# Tuning a nanobody against a bacterial HIT domain-containing protein

The starting design is a nanobody that sits against a helix and a strand of a bacterial HIT domain-containing protein.

Target: MVRLAEAADTDGPLLGHLMLVAQKMAAKLGLSNGFRLVINNGRHAGESVPHLHIHLLAGRPMQWPPG

Starting nanobody: EVQLVESGGGTVQPGGSLRLSCEVSGTIYDDLILGWDRQAPGKQRELVATIDDDGHEDYADSVKGRFAISRDKDKNTVYLEMNNLKPEDTAVYYCDVGTFLREKGVLALSWGQGTQVTVSS

The predicted pose of the binder on its target:
């Protein structure tokens, strides 16, 4: 999968699985104070590699709004 | 890039056993979770088992006591030992990997093309 915007409706179970992998990784890393998941889709969002990445940000207080 | 190649699928009778293998190659970062999931026709994709690089194993309730996940760290290969197989275990089984680069906060996810397991008499 190159980017989220290209997902088909049939990719739903796969995307759900990917969210569970992210949840398991957050648990493995001990991120009990919170974490933020980011998917950069498209140039204005900072996509630099043409396949799906999930950024997992944690370990510090984070600001709102993002970006 | 992480690349995954599954093997070991096939047809067995109920009560039989199979061992799936997944060779993992390419870029592995600081943290690693490997796993198996499956999808039967007309059903949702289901997480079957995971193993992390500390050796922590996790299993779906439907396979506990029958399936065992293991890893050969030297060969970057993950295995799924499937015992006492039932017709409801019939599915395409996919190997997957999540690897995390702590410096950049990047979680890279990859999965294989799948290997068919059929349990029928």
């Amino acid at each position: 999968m190159v980017r989220l915007a290209e997902a088909a409706d049939t990719d739903g179970p796969l995307l759900g699985h990917l969210m569970l992998v992210a949840q398991k990784m957050a648990a493995k890393l001990g991120l009990s104070n919170g974490f933020r998941l980011v998917i950069n889709n498209g140039r204005h969002a900072g996509e630099s590699v043409p396949h799906l990445h999930i950024h997992l940000l944690a370990g510090r207080p984070m600001q709102w709004p993002p970006g | 890039e992480v690349q995954l190649v599954e093997s070991g699928g096939g047809t067995v009778q109920p009560g039989g056993s199979l061992r799936l293998s997944c060779e993992v190659s390419g870029t592995i970062y600081d943290d690693l979770i490997l796993g198996w999931d499956r999808q039967a026709p007309g059903k949702q994709r289901e997480l079957v088992a995971t193993i992390d690089d500390d050796g922590h194993e996790d299993y779906a309730d439907s396979v506990k006591g029958r399936f065992a996940i293991s890893r050969d760290k030297d060969k970057n290969t993950v295995y799924l030992e499937m015992n006492n197989l039932k017709p409801e275990d019939t599915a395409v089984y996919y190997c997957d990997v999540g690897t995390f680069l702590r410096e950049k906060g990047v979680l890279a996810l990859s999965w294989g093309q799948g290997t068919q397991v059929t349990v029928s008499s």

Numbering is sequential along each chain, without an antibody scheme. All structures and binding outcomes here are computational estimates, and none has been measured.

In the binder's CDR3 loop, Gly105 and Leu107 form backbone hydrogen bonds with the target strand, while Phe100, Leu107 and Leu109 cover hydrophobic side chains. Binder aspartates face the target helix at His17, Lys24 and Lys28. This design is the first running best.

## 1. Asp58Tyr and Asp96Trp

This variant is predicted to bind worse than the start. Framework Asp58 originally forms a salt bridge with target Lys24, and CDR3 Asp96 hydrogen-bonds to target His17. Aromatic rings remove both charges and add bulk, a plausible cost, although the variant cannot be placed reliably.

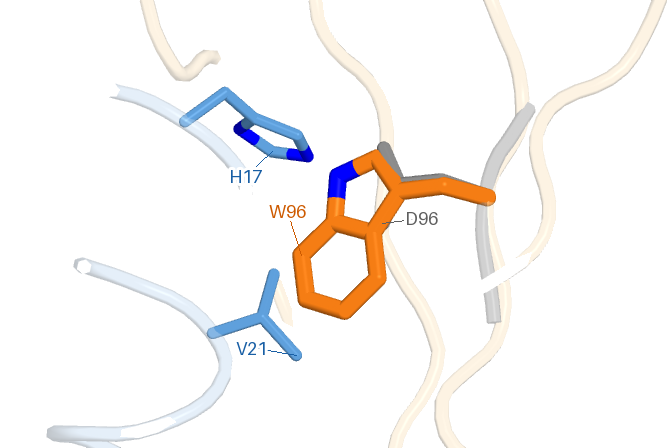
Asp96Trp is overlaid on the earlier pose near target His17 and Val21, with the old side chain gray, the new one orange and target residues blue. Dashes in these pictures mark polar contacts in a single prediction; the description keeps to bonds found in a majority of the models.

## 2. Asp96Ser and Arg102Lys

These CDR3 substitutions are predicted to impair binding. Serine may be too short to replace the bond from Asp96 to target His17, while lysine keeps the positive charge that Arg102 holds close to target Lys28. The new contacts are uncertain.

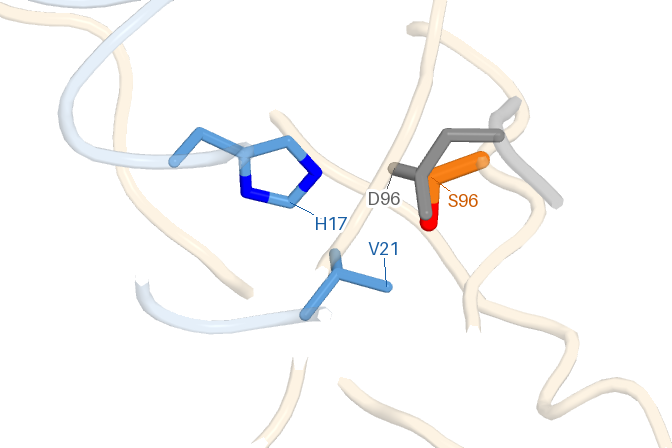
Asp96Ser is overlaid on the earlier pose near target His17 and Val21.

## 3. Asp31Arg and Asp58Ile

Weaker binding is predicted for this pair. CDR1 Asp31 and framework Asp58 normally pair with target Lys28 and Lys24, respectively. No dependable pose emerges, but neither replacement can make those salt bridges, and arginine may repel the lysine.

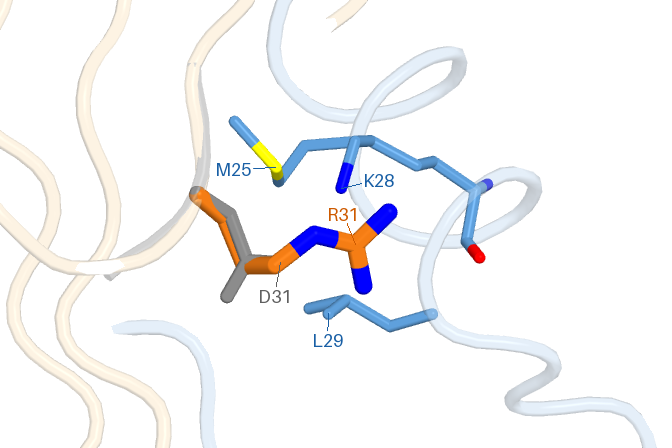
Asp31Arg is overlaid on the earlier pose near target Met25, Lys28 and Leu29.

## 4. Asp53Glu and Leu107Phe

The combination is predicted to be deleterious. CDR2 Asp53 pairs with target Lys28, and CDR3 Leu107 rests against target Ala22 and Met25. Both replacements keep the general chemistry but are larger, so fit may be the problem, though their placement is unresolved.

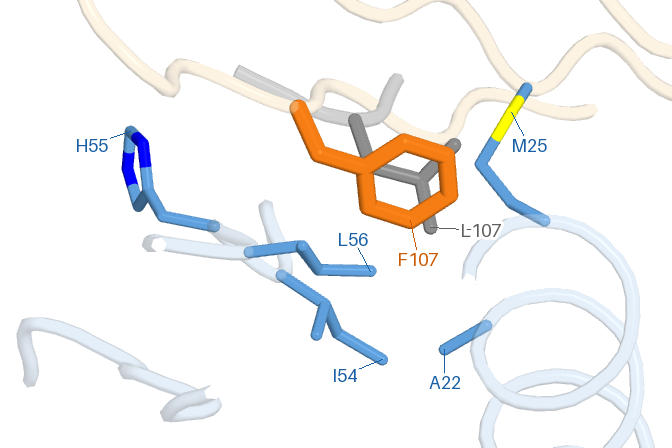
Leu107Phe appears with target Ala22, Met25, Ile54, His55 and Leu56.

## 5. Asp31Pro and Phe100Tyr

This variant is predicted to bind more weakly, leaving the start as the running best. Binder Asp31 and Phe100 both touch target Met25 and Leu29. Proline cannot keep the salt bridge to target Lys28, and tyrosine would bring a hydroxyl to a nonpolar patch. Without a trustworthy pose, either could be responsible.

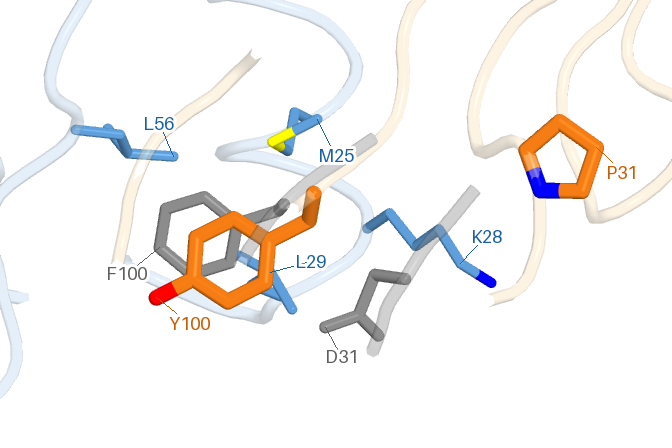
Phe100Tyr and Asp31Pro appear with target Met25, Lys28, Leu29 and Leu56.

## 6. Gly98Tyr and Ala108Thr

These CDR3 substitutions are predicted to improve binding, and both enter the running best. Gly98 only grazes target Val21 and Met25, whereas Tyr98 lies against target His17, Leu18 and Val21 and hydrogen-bonds to His17. Tyrosine seems suited to this spot, offering a ring for the nonpolar surface and a polar group for the histidine. Thr108 reaches target His53, where alanine has no lasting contact.

The pose also shifts. Binder Ile33 leaves target Lys24, Met25 and Lys28 for Val21, and framework Gln44 reaches target Asp9 and Thr10. The gain cannot be assigned to either substitution alone.

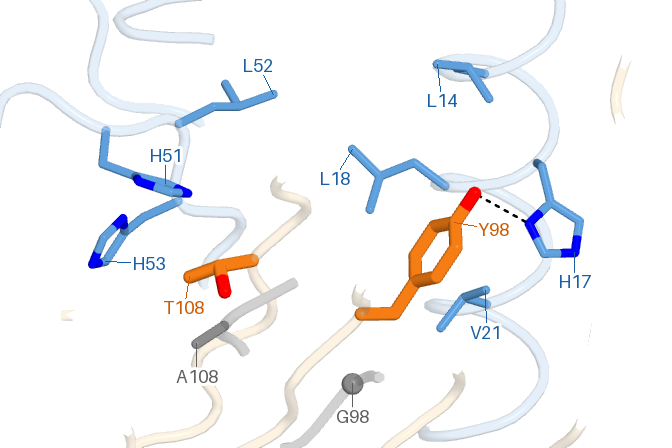
Gly98Tyr and Ala108Thr appear with target residues including His17, Leu18, Val21 and His53.

## 7. Asp54Trp and Gly105Tyr

Against the new running best, this variant is predicted to bind worse. CDR2 Asp54 forms a salt bridge with target Lys28, which tryptophan can only lean against. Tyr105 keeps the backbone bond to target Leu56 and adds contact with Ala58, but binder Asp52 loses its salt bridge to target Lys24. The added packing apparently fails to repay the losses.

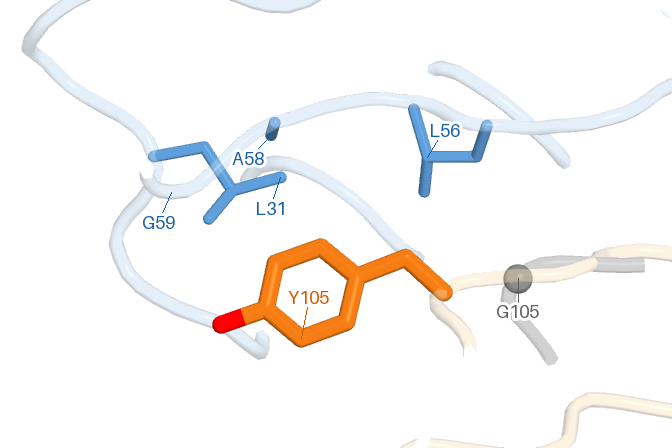
Gly105Tyr appears with target Leu31, Leu56, Ala58 and Gly59.

## 8. Phe100Tyr and Leu107Tyr

The pair is predicted to be strongly deleterious. In the running best, Phe100 covers target Met25, Leu29 and Leu56, and Leu107 nestles among target Leu18, Val21, Ala22 and Ile54. The variant has no reliable pose, but burying hydroxyls among these nonpolar residues would probably be costly.

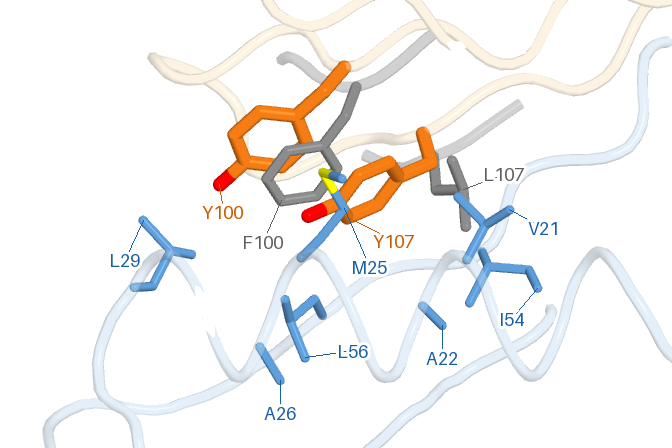
Leu107Tyr and Phe100Tyr are overlaid on the earlier pose near target residues including Ala22, Met25, Leu29 and Ile54.

## 9. Phe100Val and Gly105Asp

Much weaker binding is predicted here. Valine probably cannot span the patch that Phe100 covers, and aspartate would put a charge beside target Leu56, the backbone partner of Gly105. Both explanations rest on the old contacts, since the new arrangement is uncertain.

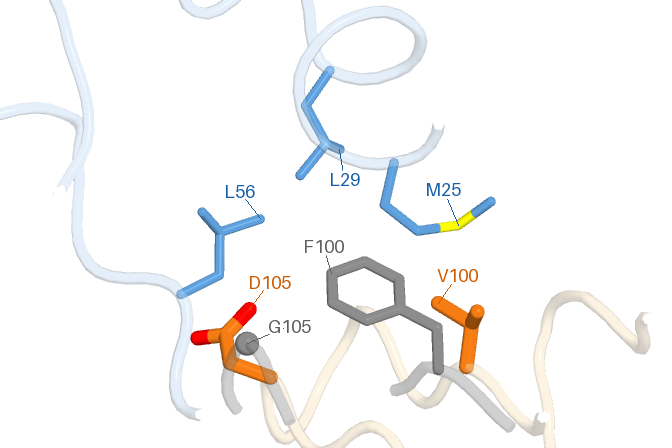
Gly105Asp and Phe100Val are overlaid on the earlier pose near target Met25, Leu29 and Leu56.

## 10. Asp52Asn and Phe100Ala

Together these are predicted to impair binding severely. Asparagine removes the charge that pairs CDR2 Asp52 with target Lys24, and alanine removes the ring covering target Met25, Leu29 and Leu56. Either loss could explain why no convincing complex emerges.

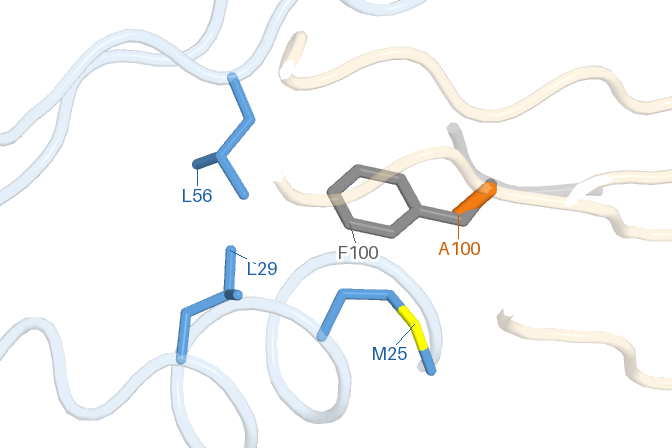
Phe100Ala is overlaid on the earlier pose near target Met25, Leu29 and Leu56.

## 11. Phe100Tyr and Leu107Ala

This variant is predicted to bind far worse. Its placement is unclear, but alanine would leave a gap where Leu107 fits between the target's helix and strand. Both larger and smaller replacements have now fared poorly, suggesting a preference for leucine, although each comes with a second substitution.

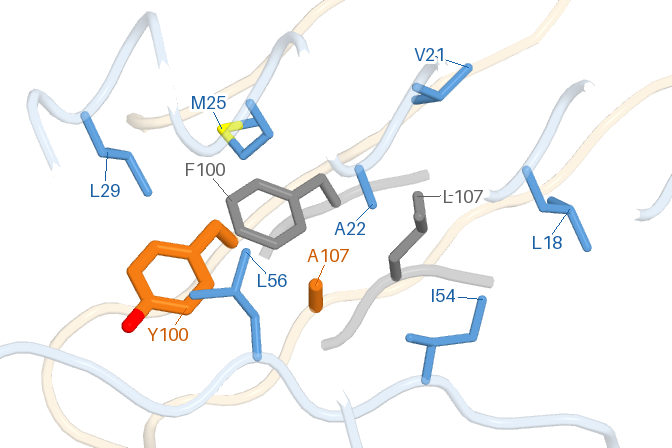
Leu107Ala and Phe100Tyr appear with target residues including Leu18, Ala22, Met25 and Ile54.

## 12. Asp52Thr and Thr108Ser

These substitutions are predicted to be highly deleterious. Thr52 lacks the charge to pair with target Lys24, and serine drops a methyl group from the binder residue touching target His53. With no dependable pose, the contacts do not fully explain so large a decline.

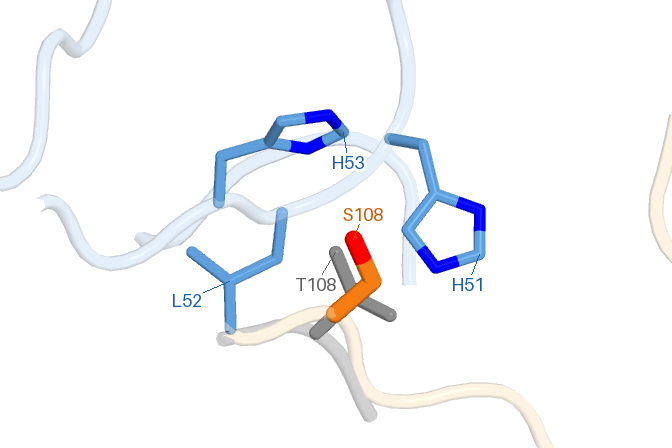
Thr108Ser is overlaid on the earlier pose near target His51, Leu52 and His53.

## 13. Ile33Val and Gly105Phe

The variant is predicted to bind more weakly. CDR1 Ile33 presses on target Val21, which the shorter valine only brushes. Phe105 keeps the backbone bond to target Leu56 and adds packing there, but binder Leu107 loses its packing against target Ile54. As in variant 7, a ring at position 105 may disturb the neighboring loop.

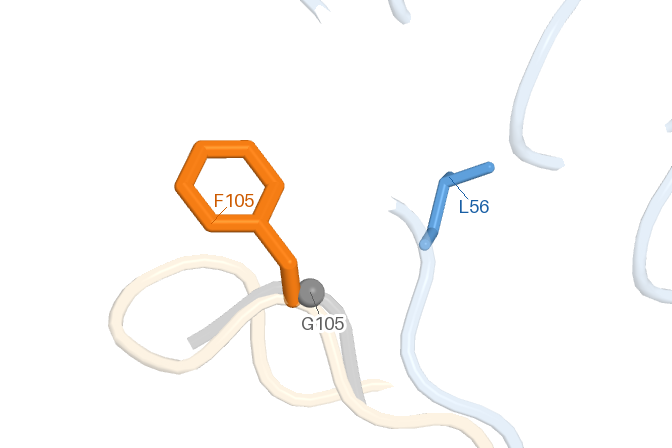
Gly105Phe appears with target Leu56.

## 14. Asp54Ser and Tyr98Ser

This pair is predicted to impair binding greatly. Ser54 gives up the salt bridge to target Lys28. Ser98 loses tyrosine's packing and its bond to target His17, merely skimming Val21 and Met25. The pose shifts, returning binder Ile33 to target Lys24 and Met25. That suggests Tyr98 supports the pose adopted in variant 6, though the lost charge may also matter.

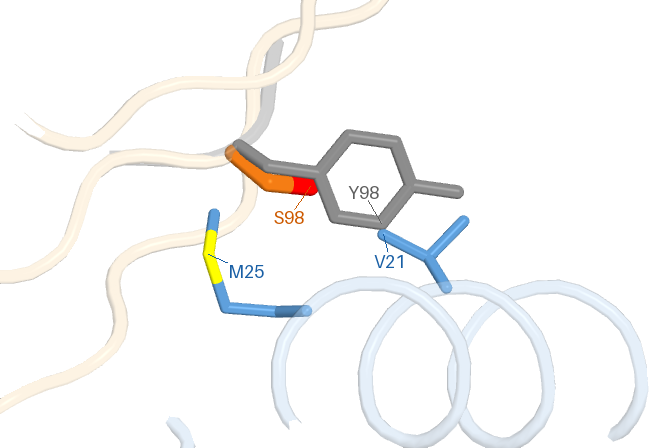
Tyr98Ser appears near target Val21 and Met25, with the old binder overlaid on the new pose.

## 15. Ile33Tyr and Ser110Pro

Far worse binding is predicted, so variant 6 remains the running best. Tyrosine may crowd the place where Ile33 meets target Val21. CDR3 Ser110 hydrogen-bonds to target His51, and proline has neither a hydroxyl nor a backbone NH to offer. The resulting contacts cannot be assigned confidently.

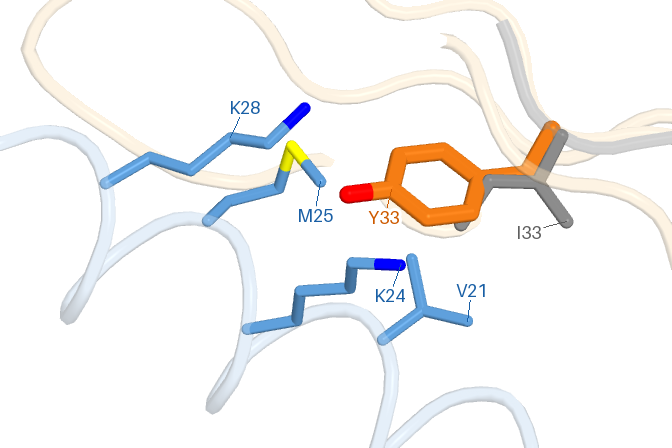
Ile33Tyr is overlaid on the earlier pose near target Val21, Lys24, Met25 and Lys28.

## 16. Lys104Thr and Leu109Pro

These CDR3 substitutions are predicted to be beneficial, and both are kept. Position 104 makes no persistent target contact before or after. Pro109 retains leucine's contact with target Leu18 and its backbone bond to His51, while trading target Leu14 for Leu52. Framework contacts with target Asp9 and Thr10 disappear. Proline may stiffen the loop in a suitable shape, but the contacts alone do not explain the gain, and neither substitution is tested separately.

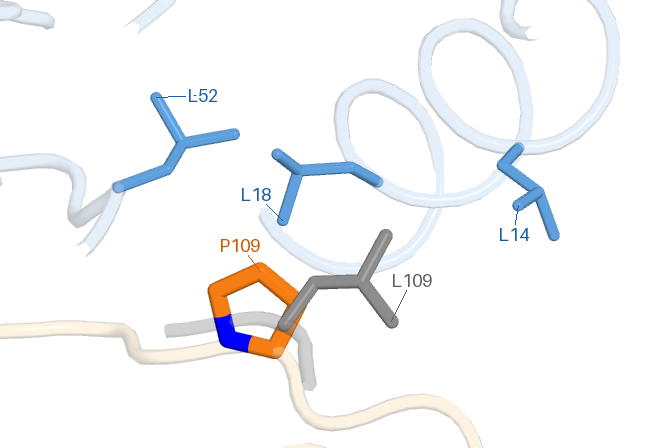
Leu109Pro appears with target Leu14, Leu18 and Leu52.

## What this target wants

The overall best is variant 16, carrying Gly98Tyr, Lys104Thr, Ala108Thr and Leu109Pro. It is predicted to bind far better than the start, with moderate confidence in the modelled interface.

Final nanobody: EVQLVESGGGTVQPGGSLRLSCEVSGTIYDDLILGWDRQAPGKQRELVATIDDDGHEDYADSVKGRFAISRDKDKNTVYLEMNNLKPEDTAVYYCDVYTFLRETGVLTPSWGQGTQVTVSS

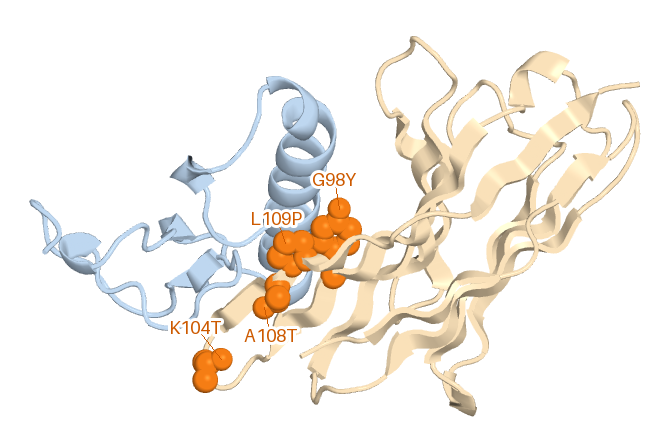
The final complex shows the target in pale blue, the binder in pale orange and the substituted side chains as orange spheres.

The predictions favor a CDR3 that bonds through its backbone at positions 105, 107 and 109 to target Leu56, Ile54 and His51. Against the target helix, they favor tyrosine at binder position 98, phenylalanine at 100 and leucine at 107, with Thr108 and Pro109 alongside target residues 51 to 53. Acidic side chains at binder positions 31 and 54 complement target Lys28.

Because substitutions come in pairs, individual preferences remain inferences. Within that limit, the predictions argue against removing aspartates that face the helix, shrinking or adding polarity to Phe100, resizing Leu107, or adding bulk or charge at Gly105.